The starting design is a nanobody directed at an endonuclease domain-containing protein from Polymorphobacter.

Target: MRNDPTKPEAVLWSHLRASQTGYKFRRQSVIEPYIVDFFCPLVGLVVELDGATHRAEQDIRRDDDLLQKGFKVLRFGNAEVSADIDRVLDAIFVTARAMPPRFGPLPHPPAPSPEWEGGQ

Starting design: QVQLVESGGGSVQPGGSLRLSCVVSGYTSGISALGWFRQVPGKGLEWVSGIHKGDSNAYYADSVKGRFTISQDNAKNTVYLQMNSLKPEDTAMYYCAALDDDDYSDEITEYWGKGTQVTVSS

The structures are modelled, so every effect on binding is a prediction, not a measurement. Numbering is sequential along each chain, and residues belong to the binder unless marked as the target's.

CDR1, CDR2 and CDR3 gather around target Leu42 and Pro101, while the framework and CDR3 cover target Phe103. Acidic CDR3 side chains pair with target Lys24 and Arg26.

Problem 1. What does Gly54Phe do in CDR2?

Solution. Predicted binding is improved, and this candidate becomes the parent. Glycine has no lasting contact, whereas phenylalanine lies against target Gly22, Tyr23 and Leu42, probably burying exposed nonpolar surface. His52 also gains contact with target Tyr23.

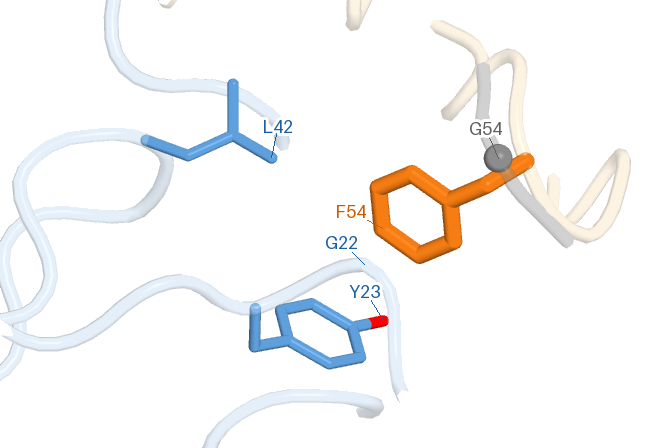
Gly54Phe, with the old residue gray, the new orange, and target Gly22, Tyr23 and Leu42 blue. Here and below, any dashes link polar atoms that lie close in one sampled model; the text goes by what most predictions agree on, which may be fewer bonds.

Problem 2. How does Ser32Ala + Glu110Thr, in CDR1 and CDR3, fare?

Solution. Predicted binding is essentially unchanged, so the parent stays. Threonine keeps glutamate's contact with target Phe103 and its hydrogen bond to the target Gly104 backbone, while position 32 eases away from target Leu42. The pose shifts, and new framework contacts may offset the loss of Asp101's salt bridge to target Arg26.

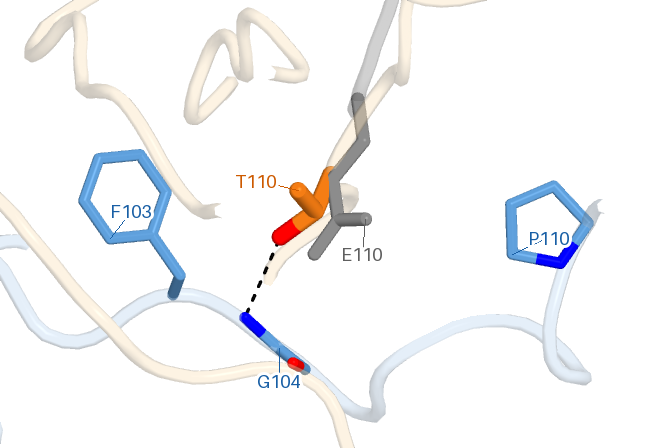
Glu110Thr beside target Phe103, Gly104 and Pro110.

Problem 3. What follows from Leu34Tyr + Asp55Asn + Asp103Glu + Ser105Asp, across all three CDRs?

Solution. Predicted affinity increases, and all four mutations are kept. Asn55 hydrogen-bonds to target Tyr23, which aspartate only grazes. Position 34 stays peripheral, position 105 keeps its backbone bond to target Arg26, and position 103 loses its salt bridge to target Lys24. The new bond plausibly helps, but its effect is not isolated here.

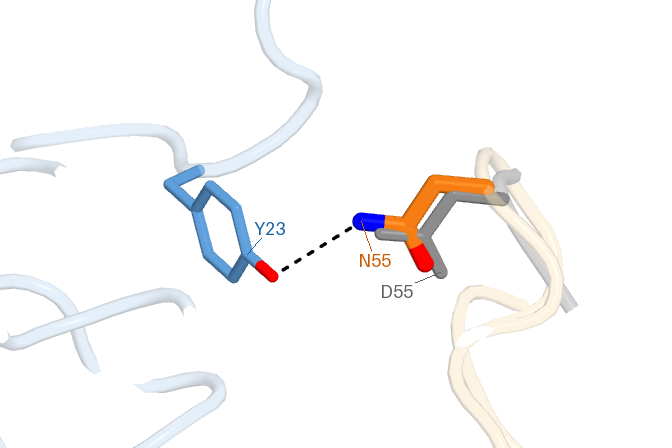
Asp55Asn beside target Tyr23.

Problem 4. What happens with Gly50Asn + Asn55His in CDR2?

Solution. The modelled interface deteriorates sharply. Asn50 adds packing and a bond to the target Pro101 backbone. His55 trades the bond to target Tyr23 for one to the target Thr21 backbone, while His52 and Phe54 lose packing. The larger residues may unsettle their neighbours.

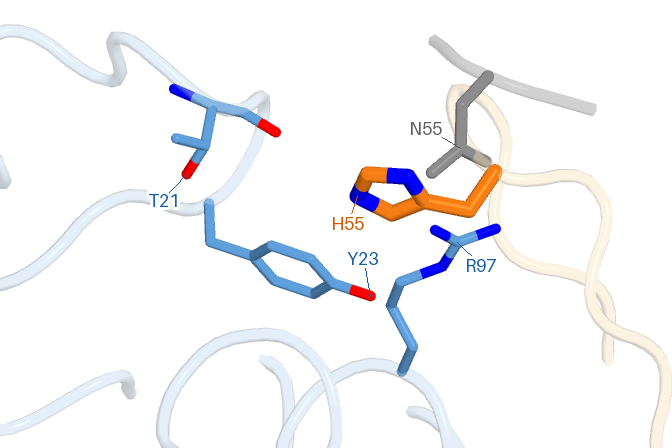
Asn55His among target Thr21, Tyr23 and Arg97.

Problem 5. What is the effect of Tyr59Ala + Leu99Phe, in CDR2 and CDR3?

Solution. The pair is predicted to be very harmful, and no reliable pose emerges. In the parent, Tyr59 bonds to the target Arg97 backbone and lies along target Ala98 to Pro101, while Leu99 meets target Pro101 and Phe103. Removing one ring or crowding in the other could be responsible.

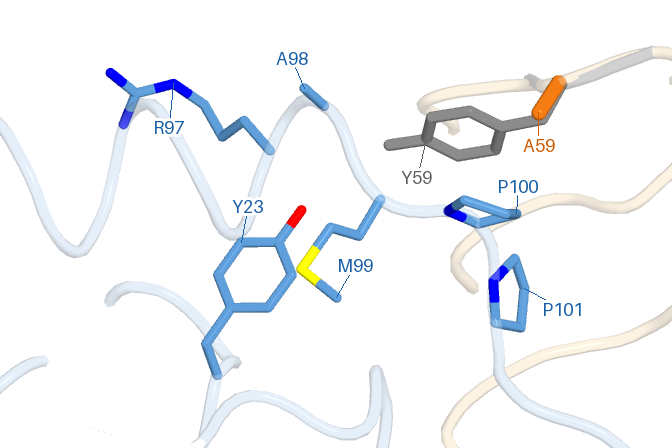
Tyr59Ala laid onto the parent's pose, with target Tyr23 and Arg97 to Pro101.

Problem 6. How does Gly35Asp + Phe54Ala + Asp105His + Ile108Met, spanning the CDRs, compare?

Solution. Predicted binding is greatly reduced, and the binder cannot be placed with confidence. Alanine removes Phe54's ring, and Asp35 would put charge near hydrophobic target Phe103. Asp105's backbone bond to target Arg26 and Ile108's packing against target Pro41 and Leu42 may suffer too.

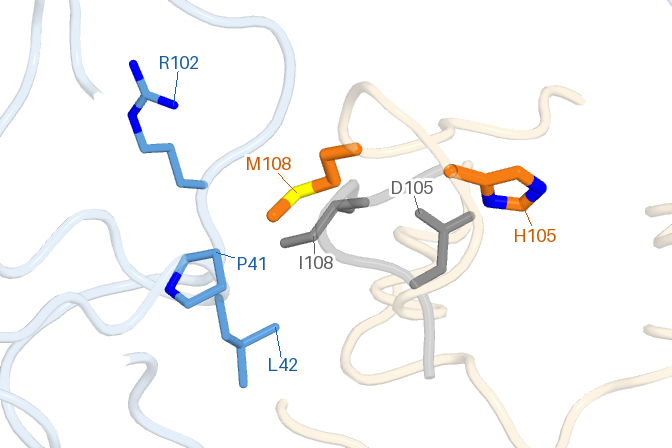
Ile108Met + Asp105His laid onto the parent's pose, with target Pro41, Leu42 and Arg102.

Problem 7. What does Asn55Ile do in CDR2?

Solution. Predicted affinity decreases. Isoleucine rests against target Tyr23 but cannot replace asparagine's hydrogen bond. The pose shifts, and Ser32, His52 and Phe54 each lose packing, suggesting that the polar link helps seat the loop.

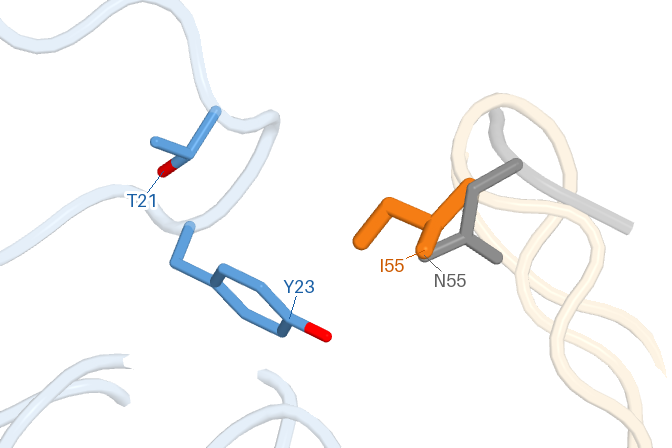
Asn55Ile beside target Thr21 and Tyr23.

Problem 8. What comes of Phe54Tyr + Asn57Glu + Tyr59Arg + Asp101Ser, in CDR2 and CDR3?

Solution. The set is predicted to diminish binding severely, leaving no dependable pose. Arginine replaces the ring lying along target Pro100 and Pro101, and serine cannot form Asp101's salt bridge to target Arg26. Either could matter, as could changing well-packed Phe54 or peripheral Asn57.

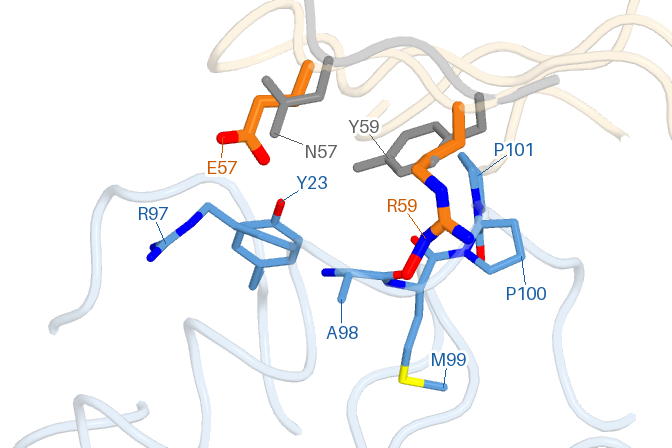
Tyr59Arg + Asn57Glu with target Tyr23 and Arg97 to Pro101.

Problem 9. How does Ser32Ala + Asn57Ala, in CDR1 and CDR2, fare?

Solution. The pair is predicted to be helpful and is carried forward. Ala32 keeps serine's contact with target Leu42, Ala57 stays marginal near target Arg97, and framework Leu45 gains contact with target Trp116. These small changes do not clearly explain the gain.

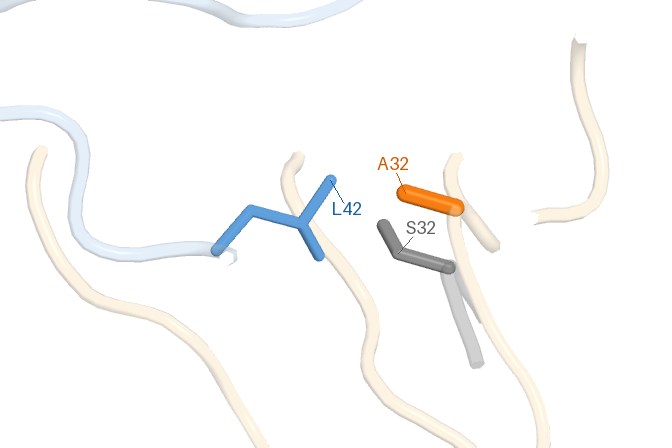
Ser32Ala beside target Leu42.

Problem 10. What happens with Ala97Trp in CDR3?

Solution. Predicted affinity decreases steeply, with no trustworthy pose. The parent's alanine sits directly against target Phe103, so there is probably no room for tryptophan.

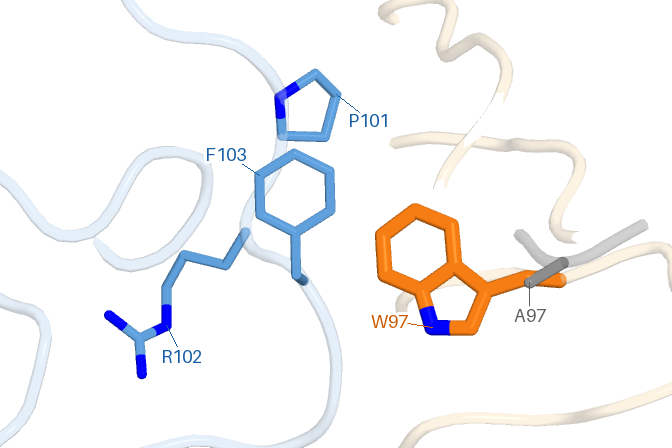
Ala97Trp with target Pro101, Arg102 and Phe103.

Problem 11. What follows from Ala32Phe + Glu107Ile, in CDR1 and CDR3?

Solution. The modelled interface deteriorates greatly. Phe32 still meets target Leu42, but His52 and Leu99 lose their hold on it, perhaps displaced by the ring. Position 107 only skims target Arg26 in either form. That arginine loses Asp105's backbone bond and gains a salt bridge with Asp106.

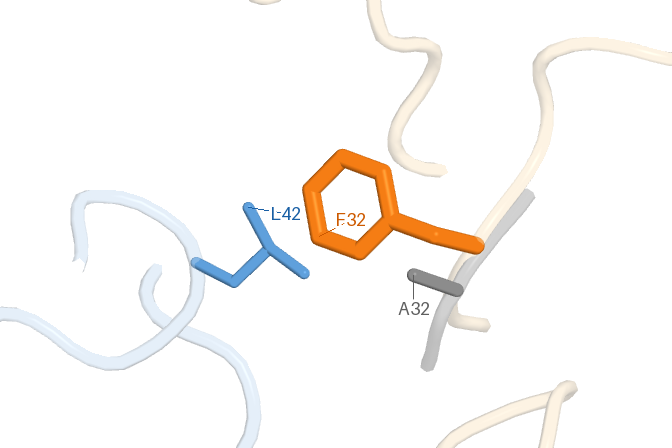
Ala32Phe beside target Leu42.

Problem 12. How does Ile51Trp + Ala98Val + Leu99Gln + Asp101Glu, in CDR2 and CDR3, compare?

Solution. Predicted binding is strongly reduced. In a shifted pose, Gln99 bonds to the target Arg102 backbone but gives up leucine's packing against target Leu42 and Pro101. Glu101 touches target Lys24 without aspartate's hydrogen bond there or its salt bridge to target Arg26. These losses may explain the result, though added bulk at peripheral positions 51 and 98 could contribute.

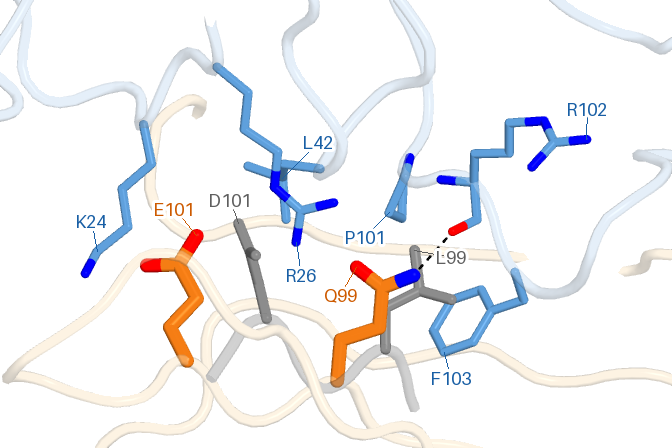
Leu99Gln + Asp101Glu with target Lys24, Arg26, Leu42 and Pro101 to Phe103.

Problem 13. What does Tyr34Asn do in CDR1?

Solution. It is predicted to be harmless but offers no gain, so Tyr34 stays. Both residues merely brush target Pro101 and Phe103, which probably explains the tolerance.

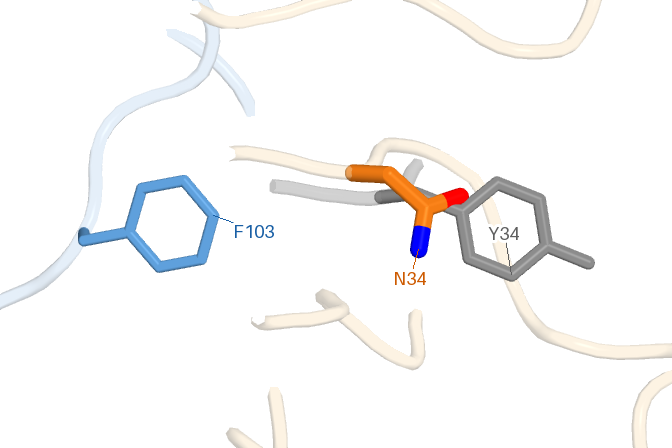
Tyr34Asn near target Phe103.

Problem 14. What is the effect of His52Asn in CDR2?

Solution. It is predicted to diminish binding. Histidine nestles among target Tyr23, Leu42 and Pro101 and bonds to the target Met99 backbone. Asparagine offers only a hydrogen bond to target Tyr23, and Phe54 loses contact with target Tyr23 and Leu42. The histidine ring appears both to bridge target loops and to support its neighbour.

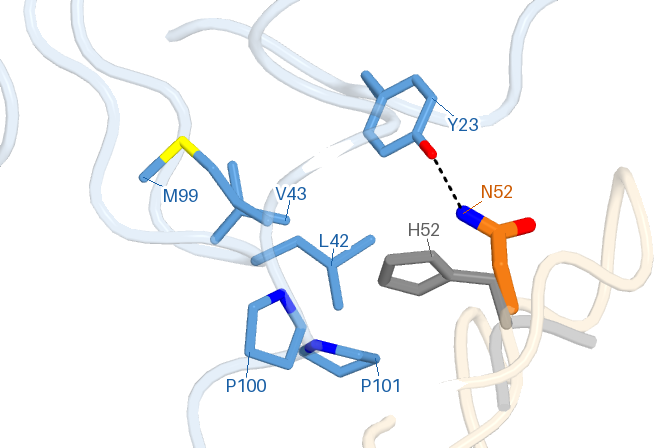
His52Asn with target Tyr23, Leu42, Val43 and Met99 to Pro101.

Problem 15. What comes of Ile51Leu + Asn55Arg + Asp105Thr + Glu110Asp, in CDR2 and CDR3?

Solution. The combination is predicted to be very harmful. The pose shifts, and Arg55 loses the bond to target Tyr23 while approaching target Arg97, where repulsion is likely. Thr105 loses the backbone bond to target Arg26. The shorter Asp110 still bonds to target Gly104 but loses target Phe103 and His108, and position 51 remains peripheral. No single cause is isolated.

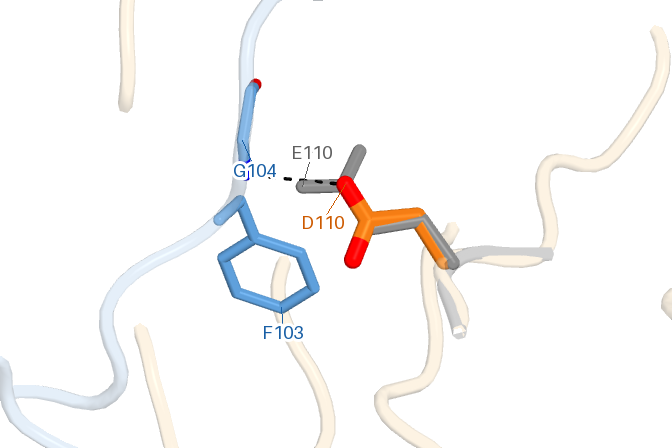
Glu110Asp, with the parent laid onto the new pose, beside target Phe103 and Gly104.

The best design is candidate 9, carrying Ser32Ala + Leu34Tyr + Gly54Phe + Asp55Asn + Asn57Ala + Asp103Glu + Ser105Asp. Its predicted binding is greatly improved over the start, and its interface is modelled with confidence.

Final design: QVQLVESGGGSVQPGGSLRLSCVVSGYTSGIAAYGWFRQVPGKGLEWVSGIHKFNSAAYYADSVKGRFTISQDNAKNTVYLQMNSLKPEDTAMYYCAALDDDEYDDEITEYWGKGTQVTVSS

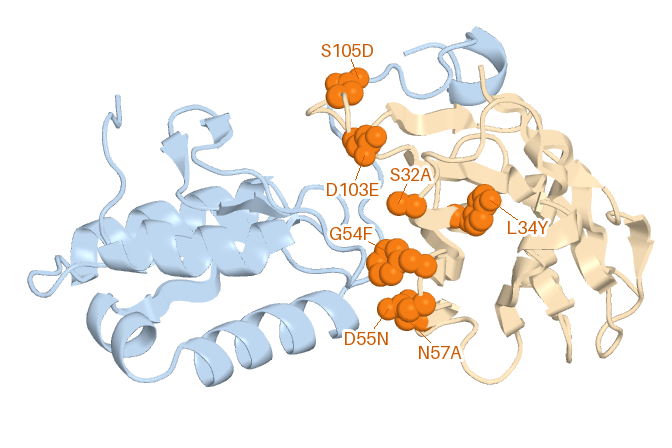
The final complex, with the target pale blue, the binder pale orange and side chains that differ from the start as orange spheres.

Against this target, the predictions favor a ring-rich CDR2. Single mutations support His52 and Phe54 over target Tyr23 and Leu42, with Asn55 hydrogen-bonding to that tyrosine. They also favor keeping the binder's position 97 small against target Phe103.

Combined mutations point, less firmly, to Tyr59 along target Pro100 and Pro101, aliphatic Leu99, and a small residue at position 32. On the polar side, they favor Asp101 pairing with target Arg26 and Glu110 reaching target Gly104 and His108. Position 34 appears tolerant.

The predictions disfavor bulk at binder position 97 and probably 32, isoleucine and probably positive charge at 55, and new hydrogen bonds that come at the cost of packing around target Leu42.